# Substitutions in an antibody Fv against a Chlamydiota rubrerythrin-domain protein

Target, a rubrerythrin diiron-binding domain-containing protein: MITKKDALDYFNQILKLEEKMALIYHQTIKKISDSSIINKFKRMEQEEHEHADAVQNLKDLLEQYWKD

Starting Fv: VH: QVQLKQSGPGLVAPSQSLSITCTVSGFTLIFADDSWVRQPPGKGLEWLGVILADENTNYNSALKSRLTISKDNSKSQVFLKMNSLQSEDTARYYCASRKKTDYEVPYWGQGTSVTVSA VL: DVLMTQSPLSLPVSLGDQASISCRSSQSLLNSNGISYLEWYLQKPGQSPKLLIYKVSRRASGVPNRFSGSGSGTDFTLKISRVEAEDLGVYYCFQSSHLPFTFGGGTKLEIK

The predicted pose of the binder on its target:
């Protein structure tokens, strides 16, 4: 069914997507002058970091505990 | 190809400040942890500090009052500033980058040789 | 801060010998997620350090299987089953389980 490699590859794809989204939010903040909107984008960027940390931790645990 | 290219002065007068820039090509730093490490001549590696992906910093306890690490994700640059240099700060200074998407392959700069003398 | 102690400081070998390098931490490197973030680096003369082993026992990409890492808690070992000329240099253990991160003092692997 799903292999350890397939699962790790899927998590890597998720991390790459979250990296792109975080970078987009980071760059977009520089184009905005309204402080309320800036704060919303900063929160979204921070959420991408938190999601990426969670995905990385899941990758580490999956790699450690996968039953072959 | 990933490259970490370091720039900065090779010679620094005592009591002056050191600034080194690490310019990264081939990947973005938004999800990277970026560290600085130094090595005095003939001595071991000494970790200086890190700026994490979320831009939180942490420093070597003995040096933290003299160190500032920062980065510019838009320019893919990491910066080291160290104040009040003395002769014992003579060393080769390295930047290193490790990203979540490629954790098993940390990338190192070529190092910057810094000599502190009058 | 976590003190990392390596032994021996110098390890003279003949080519083809087995080599074993020890690293001891002043605190457990086991994090709450069950993972110890202990690494081994090799630095050859005139070069930047290169990662050999991460998470105690995982070989980095391109690292020959004659290198193996083991250990847990506070005691860690790097073994080289048959030393080759390209393996000569200084070996460092490194922990990233606890901030601030710390290196061991180094072990020089050299020809007898």
């Amino acid at each position: 069914m799903i292999t350890k490699k397939d699962a790790l590859d899927y998590f890597n794809q998720i991390l790459k997507l979250e990296e792109k989204m975080a970078l987009i939010y980071h760059q977009t903040i520089k184009k905005i002058s309204d402080s309320s909107i800036i704060n919303k984008f900063k929160r979204m960027e921070q959420e991408e970091h938190e999601h990426a940390d969670a995905v990385q931790n899941l990758k580490d645990l999956l790699e450690q505990y996968w039953k072959d | 190809q990933v490259q970490l290219k370091q720039s900065g002065p090779g010679l620094v007068a005592p009591s002056q400040s050191l600034s080194i820039t690490c310019t990264v090509s081939g990947f973005t730093l938004i999800f990277a942890d970026d560290s600085w490490v130094r090595q005095p001549p003939g001595k071991g590696l000494e970790w200086l500090g890190v700026i994490l992906a979320d831009e939180n910093t942490n420093y070597n306890s003995a040096l933290k009052s003299r160190l500032t690490i920062s980065k510019d994700n838009s320019k893919s640059q990491v910066f080291l500033k160290m104040n009040s240099l003395q002769s014992e700060d003579t060393a080769r200074y390295y930047c290193a980058s490790r990203k979540k998407t490629d954790y098993e392959v940390p990338y190192w700069g070529q190092g910057t040789s810094v000599t502190v003398s009058a | 801060d976590v003190l990392m102690t390596q032994s021996p400081l110098s390890l003279p070998v003949s080519l083809g010998d087995q080599a074993s390098i020890s690293c001891r931490s002043s605190q457990s490197l086991l994090n709450s997620n069950g993972i110890s973030y202990l690494e081994w680096y090799l630095q050859k003369p005139g070069q930047s350090p290169k990662l050999l082993i991460y998470k105690v026992s995982r070989r980095a990409s391109g690292v020959p299987n004659r290198f193996s890492g083991s250990g847990s808690g506070t005691d860690f070992t790097l073994k080289i089953s048959r030393v080759e000329a390209e393996d000569l240099g200084v070996y460092y253990c490194f922990q990233s389980s606890h901030l601030p991160f710390t290196f061991g003092g180094g072990t020089k692997l050299e020809i007898k």

The site was helical, with nonpolar patches among charged residues. VH I30 and F31 lay around target A22, VH K100 paired with target D53, and VL N33, Y37 and K55 engaged target N57 and D60. Numbering is sequential along each chain.

All structures and binding effects here are model predictions, not experimental findings. Each mutant was built on and compared with the reference, the best design up to that point.

## VH K100H + VL K55I + VL R58K

Predicted binding deteriorated sharply versus the reference. VH K100 and VL K55 had formed salt bridges to target D53 and D60, while VL R58 only grazed the target. The mutant could not be placed reliably, plausibly because mostly neutral histidine and nonpolar isoleucine could not sustain those pairings.

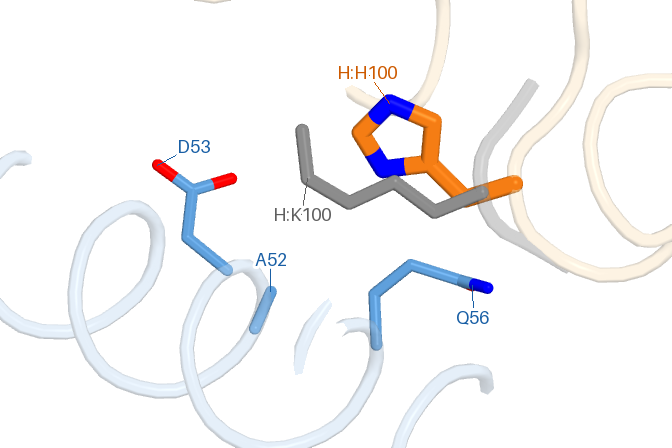
VH K100H laid onto the reference pose beside target A52, D53 and Q56, with the old side chain gray, the new orange and target residues blue. These views use one predicted model apiece and draw its polar contacts as dashes; the text follows the consensus of the predictions, so the two can differ.

## VH T28Y

With VH T28Y, the Fv was predicted to hold the target more firmly. Threonine had hydrogen-bonded to target E19 and touched L23; tyrosine lay against both. Its broader surface apparently outweighed losing that bond and the VH K99 salt bridge to E19. New contacts also formed from VH D54 to target H49, VL I35 to L61 and VL Y54 to E63. This mutant became the reference.

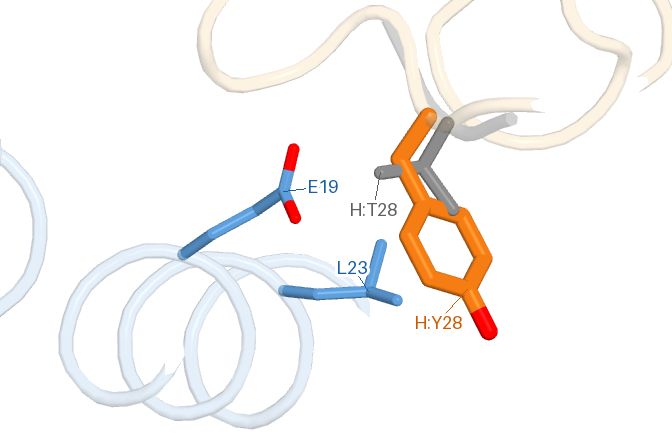
VH T28Y with target E19 and L23.

## VH Y28S + VH D54S

This pair was affinity-reducing in the model. VH S28 hardly reached target E19 and L23, and VH S54 lost H49. The VH K99 salt bridge returned, but the small serines probably left too much surface uncovered. The reference stayed.

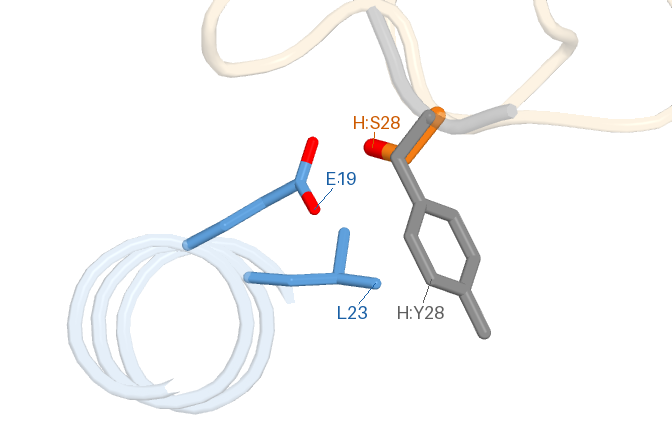
VH Y28S with target E19 and L23.

## VH D54M + VL G34S

The modelled Fv appeared to bind less tightly. VH M54 still touched target H49, but the backbone hydrogen bond from VL G34 to target Y65 disappeared, as did the VL contacts with L61 and, through VL Y54, E63. Glycine may have allowed a loop shape that serine disfavored, though neither substitution was tested alone. Both were dropped.

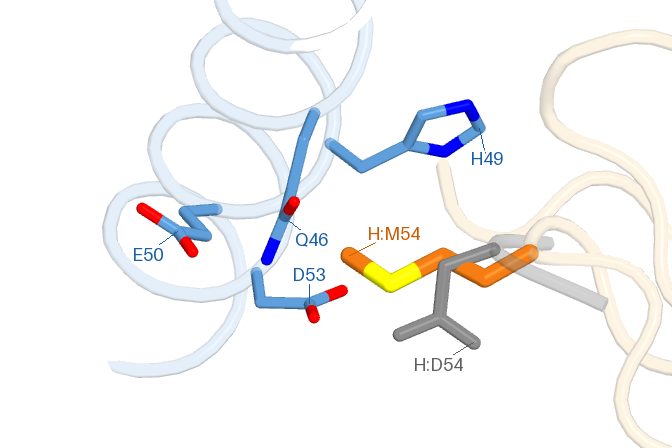
VH D54M with target Q46, H49, E50 and D53.

## VH E104N + VL R58N

The predicted outcome was a gain in binding. VH E104 had sat near the like-charged target E63, and VL R58, although salt-bridged to E63, lay close to target K4. Both asparagines made only glancing contact, while VL Y54 settled against E63 and VL K55 bonded to the target D60 backbone. Relief of repulsion may have repaid the lost salt bridge. Both substitutions entered the reference.

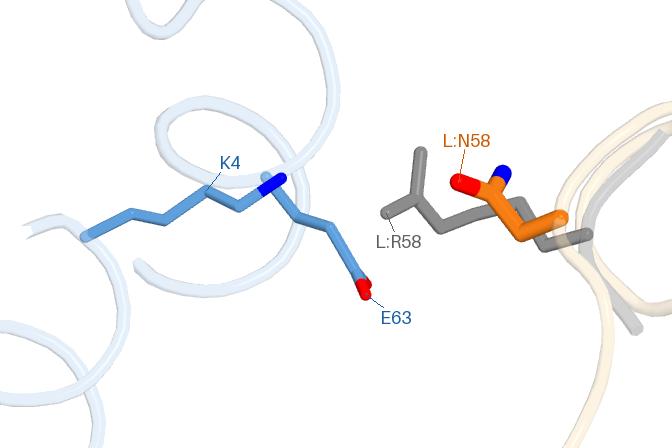
VL R58N with target K4 and E63.

## VH F31M

Predicted binding held steady. Methionine kept phenylalanine's contacts with target E18, E19, E48, H49 and A52 but missed A22, and VH K100 slipped off A52. A flexible nonpolar chain seemed an adequate stand-in here, but the reference kept F31.

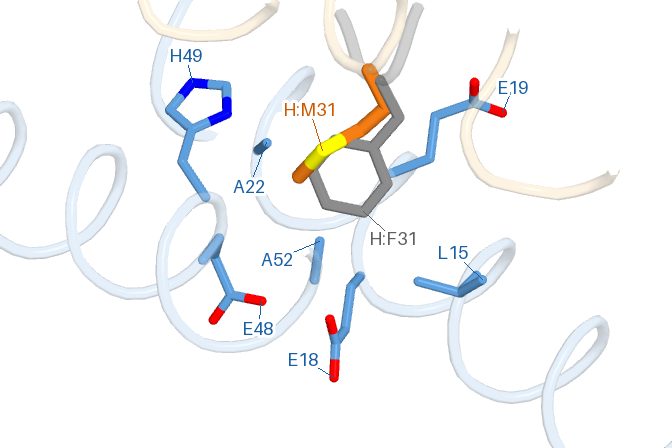
VH F31M with target L15, E18, E19, A22, E48, H49 and A52.

## VH D54E + VH K100Q + VL Y54A

The Fv was predicted to hold the target far less firmly, and its position was uncertain. Glutamine could not reproduce the VH K100 salt bridge to target D53, alanine removed the VL Y54 ring and hydroxyl that met target E63, and VH E54 lengthened an acid that had touched target H49. Any of these could have contributed, and none was kept.

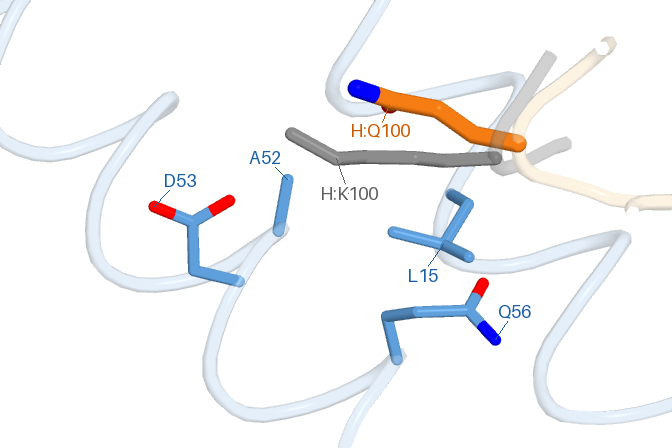
VH K100Q laid onto the reference pose beside target L15, A52, D53 and Q56.

## VH Y28E + VH D102L + VL N33R

This combination was strongly affinity-reducing in the model, with no dependable binding geometry. VH Y28 had covered target E19 and L23, where glutamate would probably be repelled by E19. The VH D102 backbone and VL N33 had hydrogen-bonded to target K59 and N57, respectively, and those bonds may also have suffered. The reference stayed.

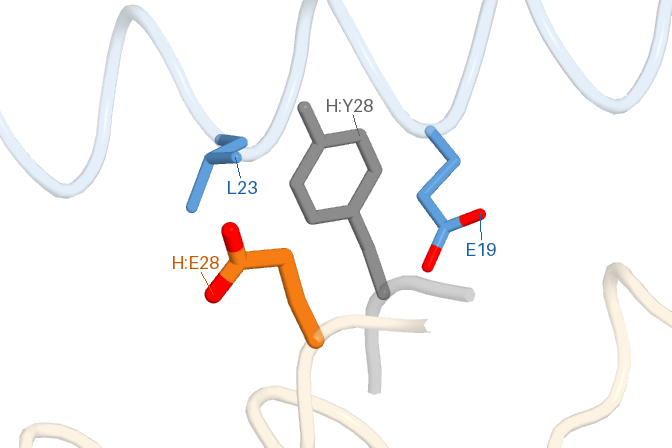
VH Y28E with target E19 and L23.

## VH D54N + VH K99A

The modelled Fv appeared to bind more tightly. VH N54 touched target H49 as aspartate had, and neither lysine nor alanine at VH 99 made stable contact. The contacts therefore did not explain the gain, although shedding unpaired charges might have helped. This mutant became the reference.

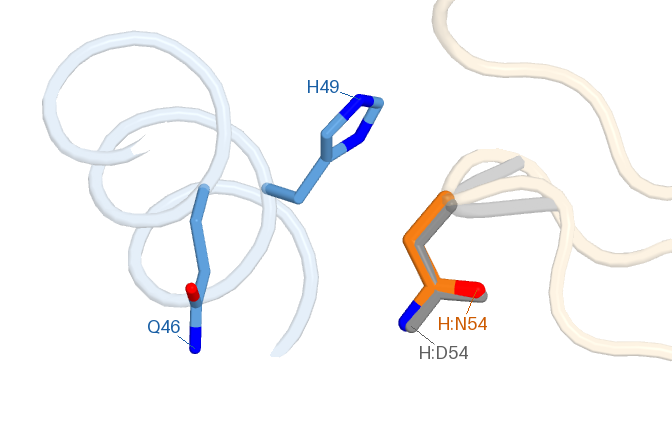
VH D54N with target Q46 and H49.

## VH F31M + VL I35L

The predicted outcome was a loss of binding. VH F31 by then also reached target L15, and methionine missed both L15 and A22. VL L35 extended its coverage from target D60 and L61 to Q64 and Y65, but VH Y103 lost a hydrogen bond to target D9. The VH losses seemed to dominate, and the pair was dropped.

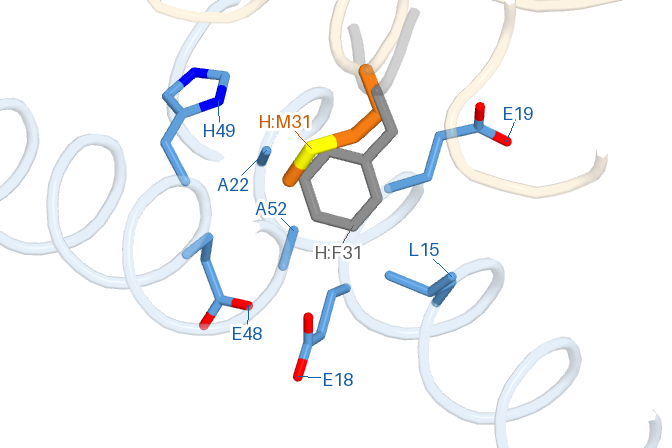
VH F31M with target L15, E18, E19, A22, E48, H49 and A52.

## VH F31M on the N54 and A99 background

Predicted binding deteriorated versus the reference. Methionine again missed target L15 and A22, while VH K100, T101 and Y103 lost contacts with target D53, E19 and D9, respectively. A previously neutral substitution thus carried a cost, perhaps because the ring now covered more and helped seat CDR-H3. It could also account for the preceding loss without VL I35L. VH F31 stayed.

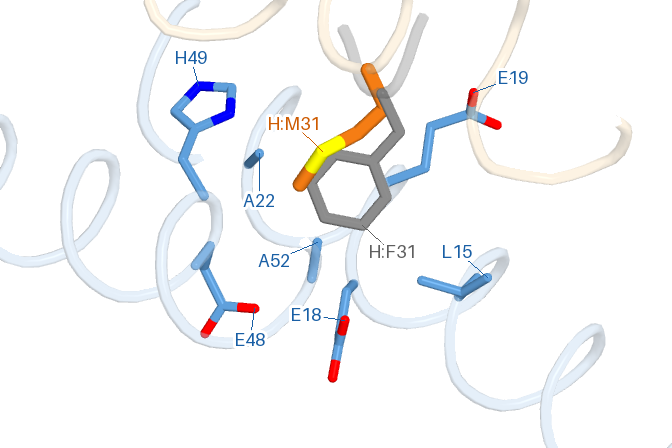
VH F31M with target L15, E18, E19, A22, E48, H49 and A52.

## VH Y28R + VH N104D + VL Y37W

The Fv was predicted to hold the target far less firmly. VH R28 kept tyrosine's contacts and added a salt bridge to target E19. However, VL W37 lacked the hydroxyl that had bonded to target D60, VH D104 lost target Q56, and VH K100 packing against target A52, D53 and Q56 disappeared. The new salt bridge apparently could not compensate, and the reference stayed.

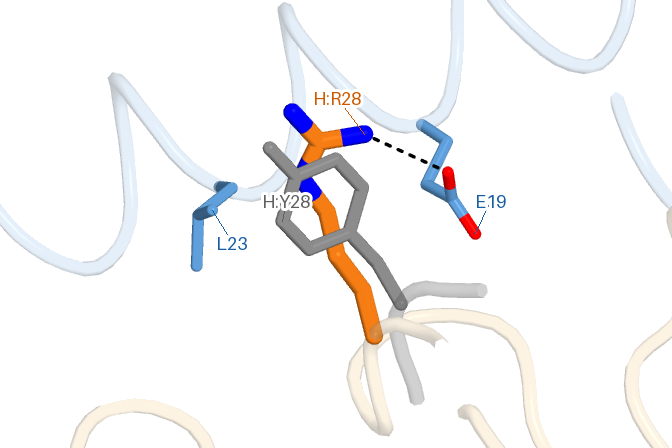
VH Y28R with target E19 and L23.

## VH F31M + VH P106L

This pair was strongly affinity-reducing in the model. Methionine gave up target L15 and A22, and CDR-H3 lost contacts with target D9 and Q56. VH 106 had no lasting target contact in either form, but the drop exceeded that of F31M alone, suggesting that proline supported the loop's shape. Neither substitution was kept.

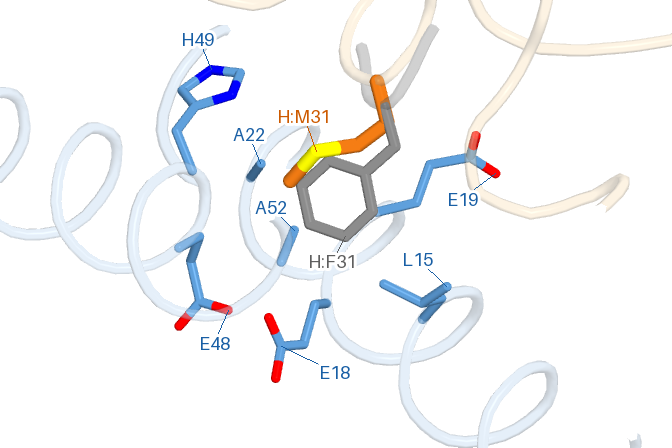
VH F31M with target L15, E18, E19, A22, E48, H49 and A52.

## VH D102E + VL I35L + VL S96D

The modelled Fv appeared to bind more tightly. VL L35 again added target Q64 and Y65, its differently placed branch apparently suiting that patch. VH E102 and VL D96 made no stable contact, but VH T101 gained hydrogen bonds to target N12 and E19, and VH Y103 leaned on N12. Some contacts with target H49, Q56 and K59 were lost. Credit could not be divided, and all three entered the reference.

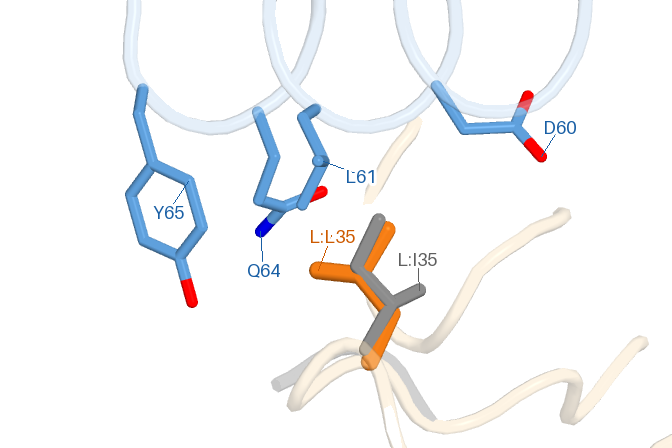
VL I35L with target D60, L61, Q64 and Y65.

## VH F31H + VL Y54Q

The predicted outcome was a large loss of binding. VH H31 hydrogen-bonded to target H49 and the E18 backbone but missed A22. VL Q54 lost tyrosine's hold on target E63, and VL K55 lost its bond to the D60 backbone. The new polar bonds seemed a poor exchange for the two larger rings, and the reference stayed.

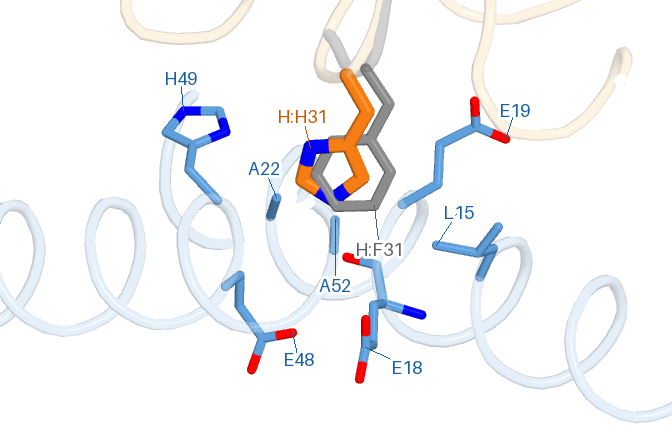
VH F31H with target L15, E18, E19, A22, E48, H49 and A52.

## The best design and what the target favors

The best design carried VH T28Y + D54N + K99A + D102E + E104N and VL I35L + R58N + S96D. It had a confidently modelled interface and was predicted to bind far better than the starting Fv.

Final Fv: VH: QVQLKQSGPGLVAPSQSLSITCTVSGFYLIFADDSWVRQPPGKGLEWLGVILANENTNYNSALKSRLTISKDNSKSQVFLKMNSLQSEDTARYYCASRAKTEYNVPYWGQGTSVTVSA VL: DVLMTQSPLSLPVSLGDQASISCRSSQSLLNSNGLSYLEWYLQKPGQSPKLLIYKVSNRASGVPNRFSGSGSGTDFTLKISRVEAEDLGVYYCFQDSHLPFTFGGGTKLEIK

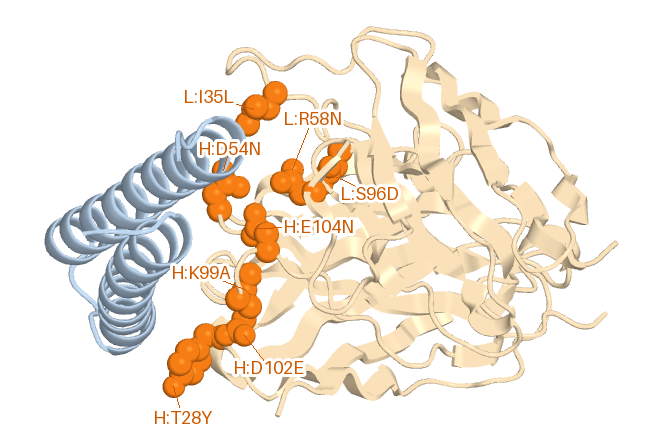
The final complex, with the target pale blue, the Fv pale orange and side chains that differ from the start as orange spheres.

The predictions favored broad, uncharged side chains in CDR-H1: VH Y28 over target E19 and L23, VH I30 reaching H26, and VH F31 between the E18–A22 and E48–A52 stretches. Single substitutions supported Y28 and F31; the other preferences were inferred from combinations and contacts.

The target's acids favored well-placed partners: lysine at VH 100 for D53 and at VL 55 for D60 and E63, tyrosine at VL 37 and VL 54 for D60 and E63, and hydroxyls at VH T101 and Y103 for E19 and D9. VL L35 suited the patch around target L61 and Y65.

The predictions favored neutral residues at VH 54, 99 and 104 and VL 58, where charges were unpaired or near like charges. They argued against removing the paired lysines, shrinking the contacting aromatics, placing an acid at VH 28 or 104, and replacing VH P106.